The target was the HipA N-terminal domain-containing protein from Actinomycetes.

Target sequence: MTDLEALRRVRGADVYKAGCLAASITRAKGGGTEFAYLPGYSGDPVASTLPVDAAPVISASGSVPAFFAGLLPEGHRLTVLRRAVKTSVNDELSLLLAVGADAPGDVQVYPSADSS

Starting binder sequence: MSREQLEIFKRRSKRILEFIDRNLSEELAERFARKLGKNFRKQLEQFSEEEREEFRRFIETLKSEKLKEIYRKILQ

All structures and outcomes described here were computed rather than measured, so they are plausible but untested predictions.

## Mutant 1: positions 15, 19 and 25

In the mutant carrying R15→Q, F19→Y and S25→R, predicted recognition of the target was poorer than in the starting binder, which remained the parent sequence. In the loop between the binder's helices, S25 had hydrogen-bonded to target D3 through both backbone and side chain. Arginine formed a salt bridge instead, perhaps a poor trade for that close fit. On helix 1, Y19 kept target V10 but exchanged target P111 for A113, while position 15 still only grazed the target.

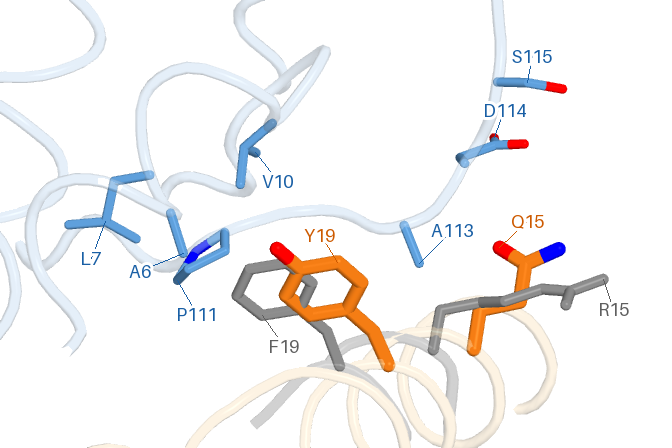
F19→Y and R15→Q near target V10, P111 and A113, with old side chains gray, new ones orange and target residues blue. In every panel, a dashed line is a polar contact in that particular model; the text goes by what most predictions agree on, which may be fewer bonds.

## Mutant 2: positions 6, 35 and 39

Together, L6→V, K35→A and N39→I made the binder bind worse in the model. On helix 2, isoleucine preserved N39's packing against target Y16 and G19 but could not replace its hydrogen bond to target Y110, a plausible cause of the decline. Binder K42 also lost its bond to target A18. A35 kept the lysine's contacts, and position 6 had no stable contact either way.

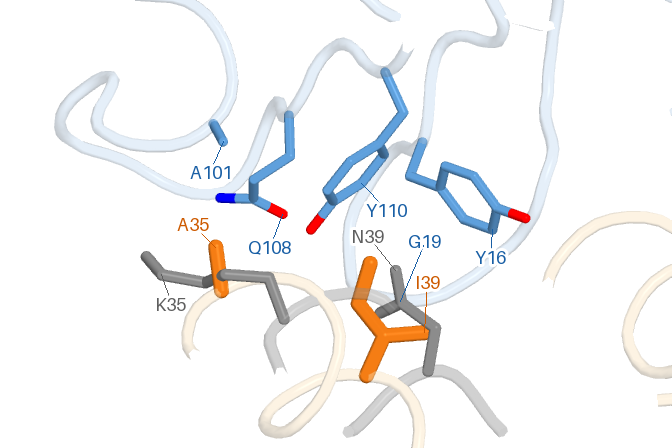
N39→I and K35→A beside target Y16, G19, A101 and Y110.

## Mutant 3: positions 4, 12 and 19

When E4→Y, R12→M and F19→M were tried, modelled binding dropped sharply. The mutant could not be placed reliably on the target, so its contacts were unknown. In the parent sequence, E4 had no lasting contact, R12 formed a salt bridge with target D14, and F19 lay against target V10 and P111. Losing the charge and the aromatic ring together may have removed too much of helix 1's support.

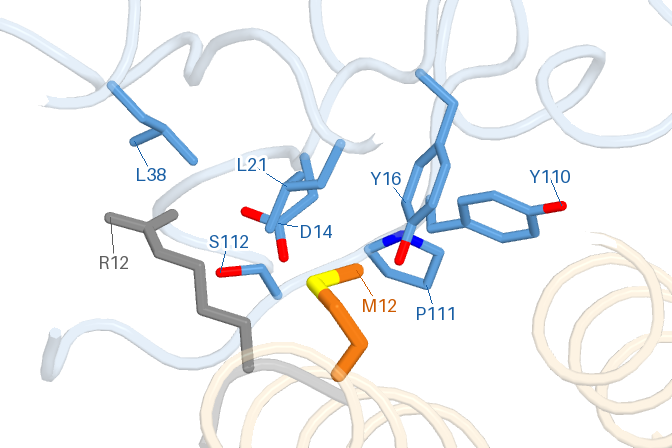
R12→M, overlaid on the parent's pose, near target D14 and L21.

## Mutant 4: positions 16, 32 and 36

With I16→L, F32→I and L36→H, predicted binding improved greatly. H36 retained the packing and backbone hydrogen bond to target Y110, and its polar ring also lay against target Y16 and hydrogen-bonded to it. The smaller I32 touched only target Y110, giving up A101 and P111, while binder L16 left target D14 and picked up P111. Binder F19 reached target A6 and binder N39 bonded to target Q108, although binder K42 lost its bond to target A18.

The side chains probably fitted better around target Y110 as a set, and none could be credited alone. All three mutations were carried forward in the new parent sequence.

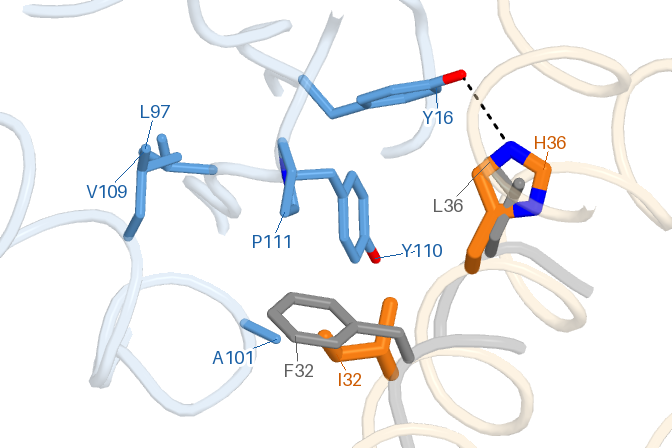
F32→I and L36→H around target Y16, A101, Y110 and P111.

## Mutant 5: positions 31, 35 and 39

For R31→Y, K35→I and N39→Y, the direction of predicted binding was steeply downward. Y31 replaced the salt bridge to target D102 with a hydrogen bond and packing, and I35 touched target A101 but lost the backbone bond to target Y110. Y39 still bonded to target Q108, but no longer to Y110. Helix 2 seemed to depend on polar links that extra bulk could not replace.

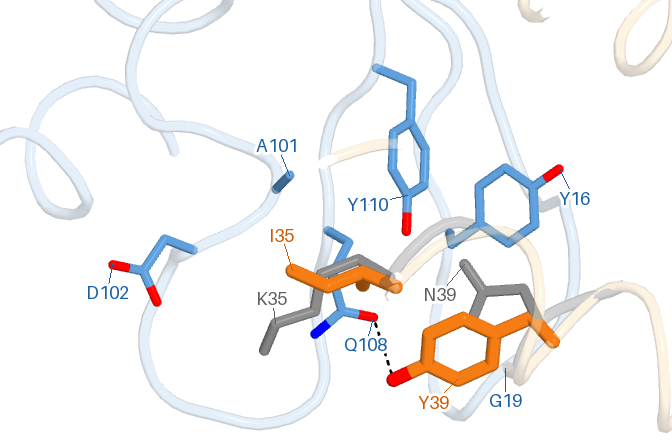
N39→Y and K35→I near target Y16, A101, Q108 and Y110.

## Mutant 6: positions 16, 19 and 25

Given L16→I, F19→K and S25→T, computed binding fell a long way. F19 had covered a hydrophobic patch formed by target A6, L7, V10 and P111. Lysine, whose charge suits such a surface poorly, touched only target A113. I16 also let go of target P111, and T25 lost serine's hydrogen bonds to target D3, so each mutation could have contributed.

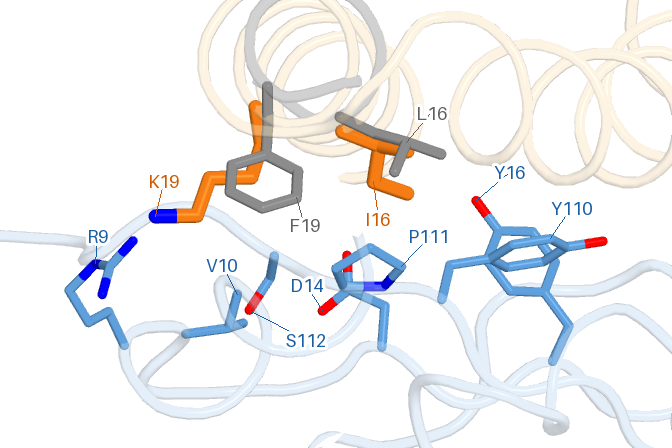
F19→K and L16→I near target V10, Y110 and P111.

## Mutant 7: positions 19, 32 and 39

In the F19→W, I32→T and N39→S mutant, recognition of the target was predicted to be poorer. W19 and T32 kept their predecessors' partners. The clearest change was at S39, which lacked asparagine's hydrogen bonds to target Q108 and Y110. Serine is also polar, but was probably too short to reach them.

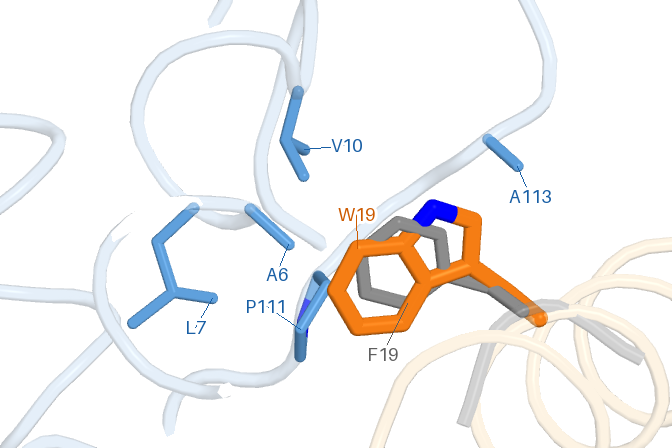
F19→W beside target A6, L7, V10 and P111.

## Mutant 8: positions 9, 13 and 15

The mutations F9→N, S13→R and R15→V weakened the binder's predicted hold. F9 had rested on target Y16, whereas N9 met target L21. R13 found no stable partner, and V15 lay against target A113 and D114. The cost may have been partly indirect, since binder N39 lost target Y16 and Q108, and binder R12 lost its packing against target D14.

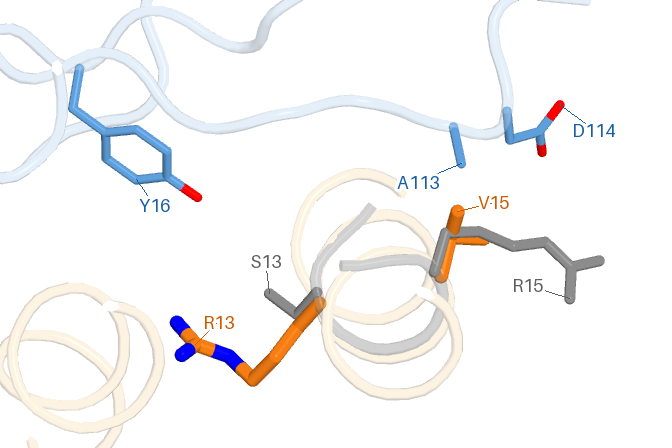
R15→V and S13→R near target Y16, A113 and D114.

## Mutant 9: positions 9, 12 and 28

When F9→A, R12→Q and L28→R were tried, binding held about steady, according to the model. A9 traded target Y16 for L21. Q12 gave up the salt bridge to target D14 but hydrogen-bonded to it and to target S112. Meanwhile, R28 gained a salt bridge to target D3 and a bond to the backbone of target A98. Gains may have offset losses, and the parent sequence stayed unchanged.

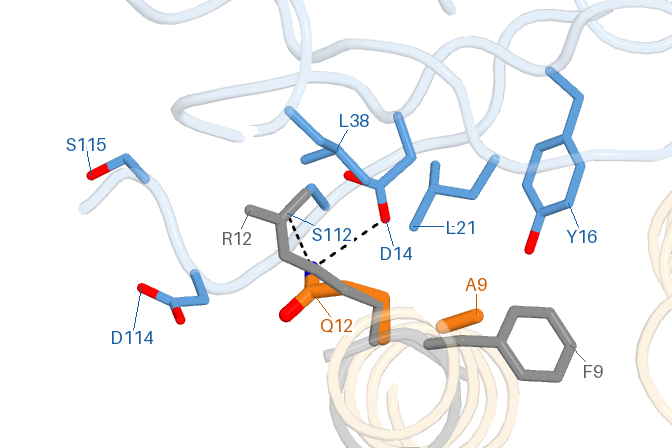
R12→Q and F9→A near target D14, Y16, L21 and S112.

## Mutant 10: positions 16, 31 and 39

With L16→F, R31→D and N39→T, predicted binding suffered badly. Reversing the charge at position 31 broke its salt bridge to target D102, and a new bridge from binder K35 apparently did not compensate. T39 bonded to target Y110 but not Q108. F16 kept leucine's partners, yet binder F19 lost target A6 and L7, perhaps displaced by the larger neighboring ring.

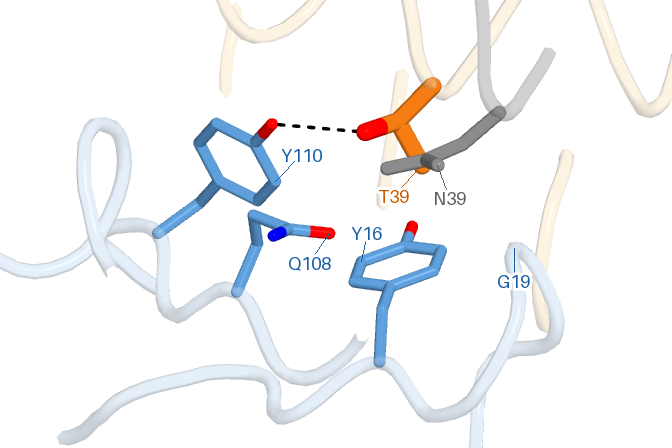
N39→T among target Y16, G19, Q108 and Y110.

## Mutant 11: positions 11, 12 and 31

For R11→K, R12→D and R31→E, computed binding moved strongly downward. D12 put a negative charge beside target D14, where arginine had formed a salt bridge, and E31 lost the bridge to target D102. Presenting acids to an acidic surface was the likely problem. K11 gave up only a glancing contact.

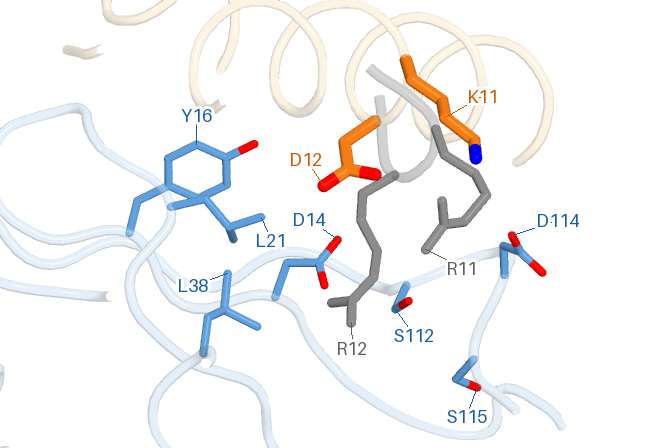
R12→D and R11→K near target D14, S112 and D114.

## Mutant 12: positions 24, 28 and 32

Given L24→N, L28→I and I32→L, expected binding dropped steeply. Polar N24 lost the contact with target L7, while I28 stayed against target D3. L32 only brushed target A101, Y110 and P111, where isoleucine had sat against Y110. Binder F19 and H36 also lost packing, suggesting that modest changes in shape and polarity could loosen both helices.

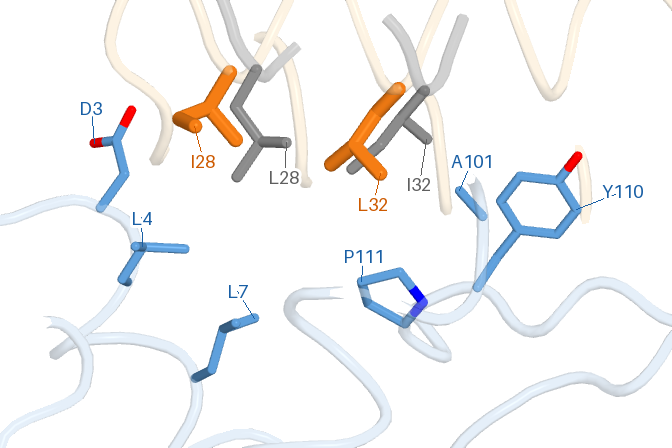
I32→L and L28→I near target D3, A101, Y110 and P111.

## Mutant 13: positions 12, 16 and 28

In the mutant with R12→V, L16→F and L28→W, modelled recognition was much poorer. V12 touched target D14 and L21 but could supply none of arginine's polar bonds. W28 spread across target D3, L4, L7 and A98, and F16 kept target Y110 and P111. However, binder F19 and L24 both lost target L7, so the larger rings may have crowded out existing packing.

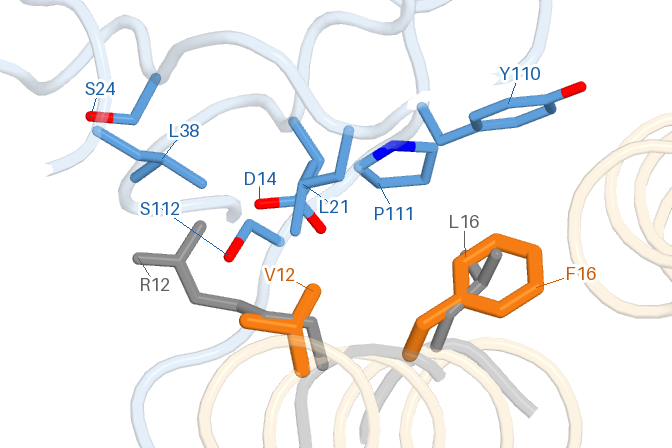
R12→V and L16→F near target D14, L21, Y110 and P111.

## Mutant 14: positions 11, 24 and 43

Introducing R11→L, L24→Y and Q43→R made predicted binding far worse. Y24 left target D3 and covered target A6, L7 and P111, while binder F19 lost target A6 and L7. The two rings may have competed for one patch. R43 kept the bond to target G19's backbone and added contact with target C20, and L11 had no stable partner.

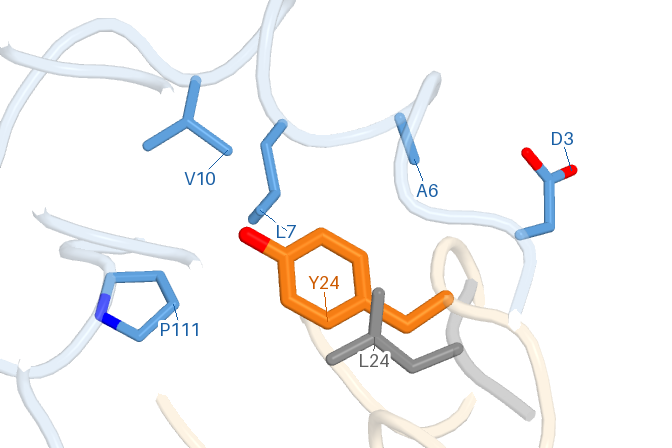
L24→Y beside target D3, A6, L7 and P111.

## Mutant 15: positions 35, 39 and 42

When K35→W, N39→Y and K42→N were tried, binding fell sharply in the model. W35 and Y39 both touched target Y110, but the hydrogen bonds to it from binder positions 35, 36 and 39 disappeared. H36 also lost target Y16, while N42 gave up only faint contacts. The bulky rings probably kept helix 2 from seating closely.

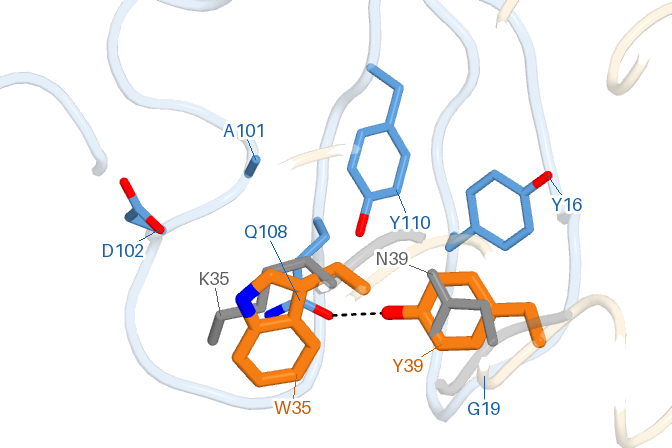
N39→Y and K35→W around target Y16, Q108 and Y110.

## Mutant 16: positions 11, 12 and 24

With R11→I, R12→A and L24→I, computed binding suffered. Short, uncharged A12 scarcely reached target D14, and the missing salt bridge was a likely cost. I24 kept target D3 but lost target L7, and I11 made no lasting contact. Elsewhere, binder F19 lost target A6 and L7, and binder H36 its hydrogen bond to target Y16.

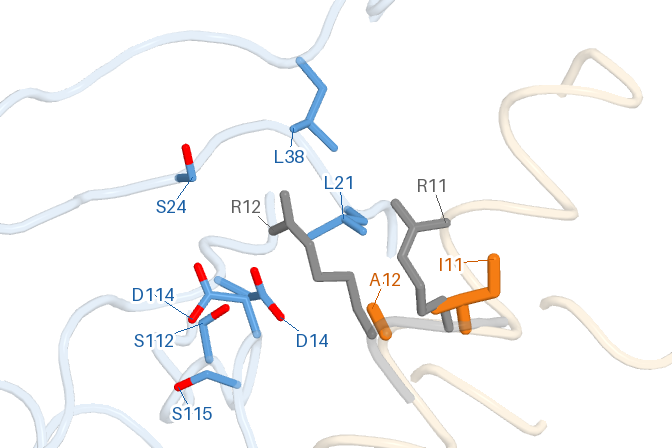
R12→A and R11→I near target D14, L21 and S24.

## Mutant 17: positions 28, 42 and 45

For L28→N, K42→R and E45→K, the direction of predicted binding was upward. Leucine had placed a nonpolar side chain against target D3, whereas N28 hydrogen-bonded to that acid and touched target L4. Binder R31 gained a bond to target A98's backbone, though binder L24 lost target L7 and binder N39 lost target Q108.

R42 still only skimmed the target and K45 had no stable contact. N28 thus offered the most visible explanation, but a more positive overall charge could also have helped. All three mutations entered the parent sequence.

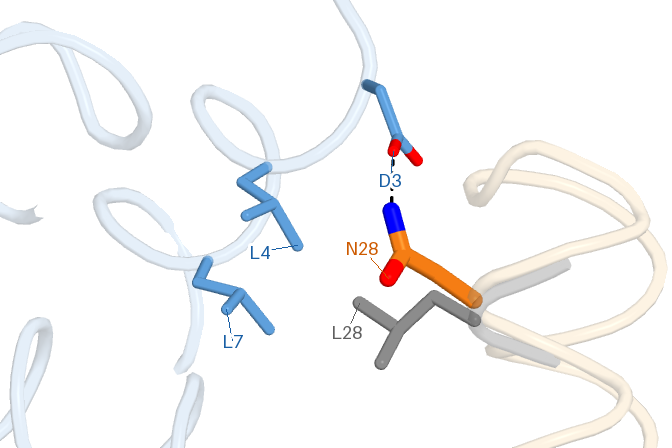
L28→N beside target D3, L4 and L7.

## Mutant 18: positions 9, 24 and 43

Given F9→V, L24→M and Q43→K, predicted binding fell far below that of the new parent sequence. V9 exchanged target Y16 for L21, and K43 touched target C20 instead of bonding to target G19's backbone. M24 lost target L4, as did binder N28. Since the ring at position 9 had been removed without net cost in mutant 9, the other losses may have mattered more.

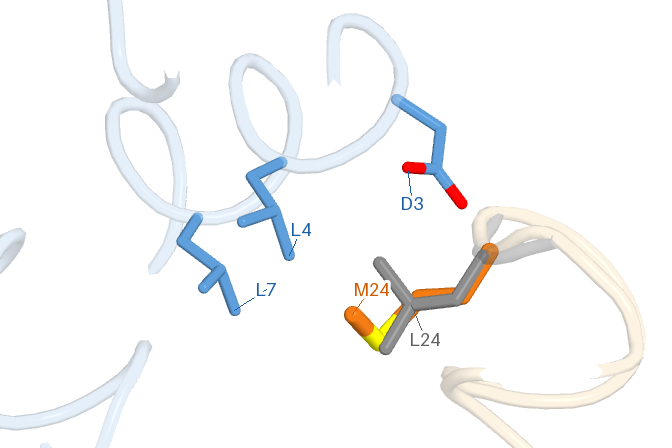
L24→M near target D3, L4 and L7.

## Mutant 19: positions 12, 32 and 36

In the R12→N, I32→Y and H36→M mutant, predicted recognition was far poorer. The model found no dependable binding arrangement, leaving no new contacts to explain the result. In the parent sequence, R12 had formed salt bridges with target D14 and D114, while I32 and H36 lay against target Y110, so both regions may have been disturbed at once.

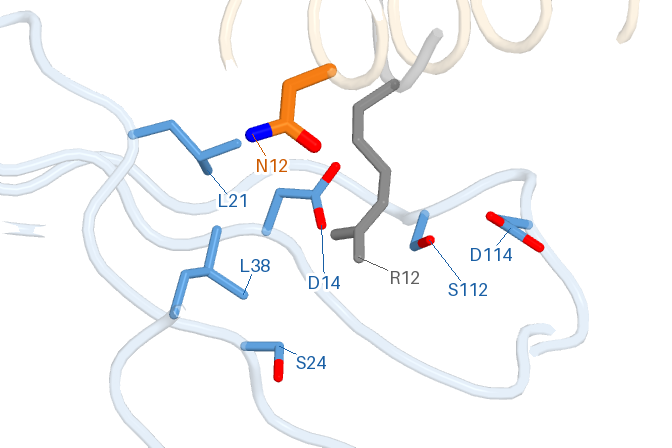
R12→N near target D14, L21, S24 and D114.

## The resulting binder

Mutant 17 was the best design, with predicted binding far better than the starting binder's. It carried I16→L, L28→N, F32→I, L36→H, K42→R and E45→K.

Final binder sequence: MSREQLEIFKRRSKRLLEFIDRNLSEENAERIARKHGKNFRRQLKQFSEEEREEFRRFIETLKSEKLKEIYRKILQ

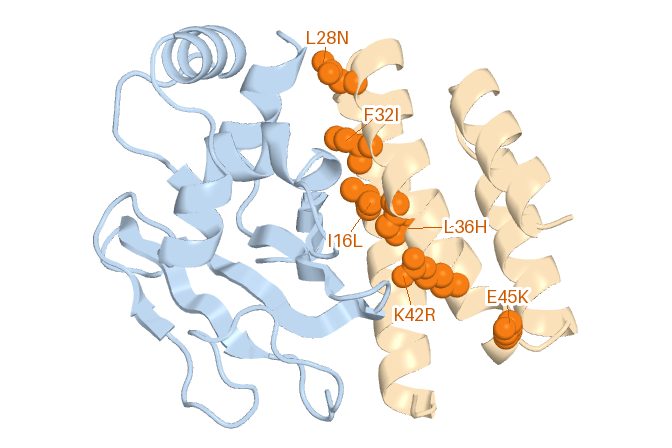
The whole final complex, with the target pale blue, the binder pale orange and side chains that differ from the start as orange spheres.

## What the predictions favored

Because mutations always came in groups, the preferences of single positions remained inferences. At the center, the predictions favored a close fit around target Y110: medium-sized hydrophobic side chains at binder positions 16 and 32, backbone hydrogen bonds from K35 and H36, and a hydrogen-bonding asparagine at 39. Nearby, they favored phenylalanine at binder position 19 on the patch of target A6, L7, V10 and P111, with leucine at loop position 24.

Around that core, the target's acids were best met by positive or hydrogen-bonding partners: binder R12 for target D14 and D114, binder R31 for target D102, and binder S25 and N28 for target D3. Binder Q43 added a bond to the target's backbone.

The predictions disfavored mutants with acids at binder positions 12 or 31, lysine at 19, or large rings at 16, 24, 35 or 39. Added bulk was best avoided wherever it cost hydrogen bonds to target Y110 or drew binder F19 away from its hydrophobic patch.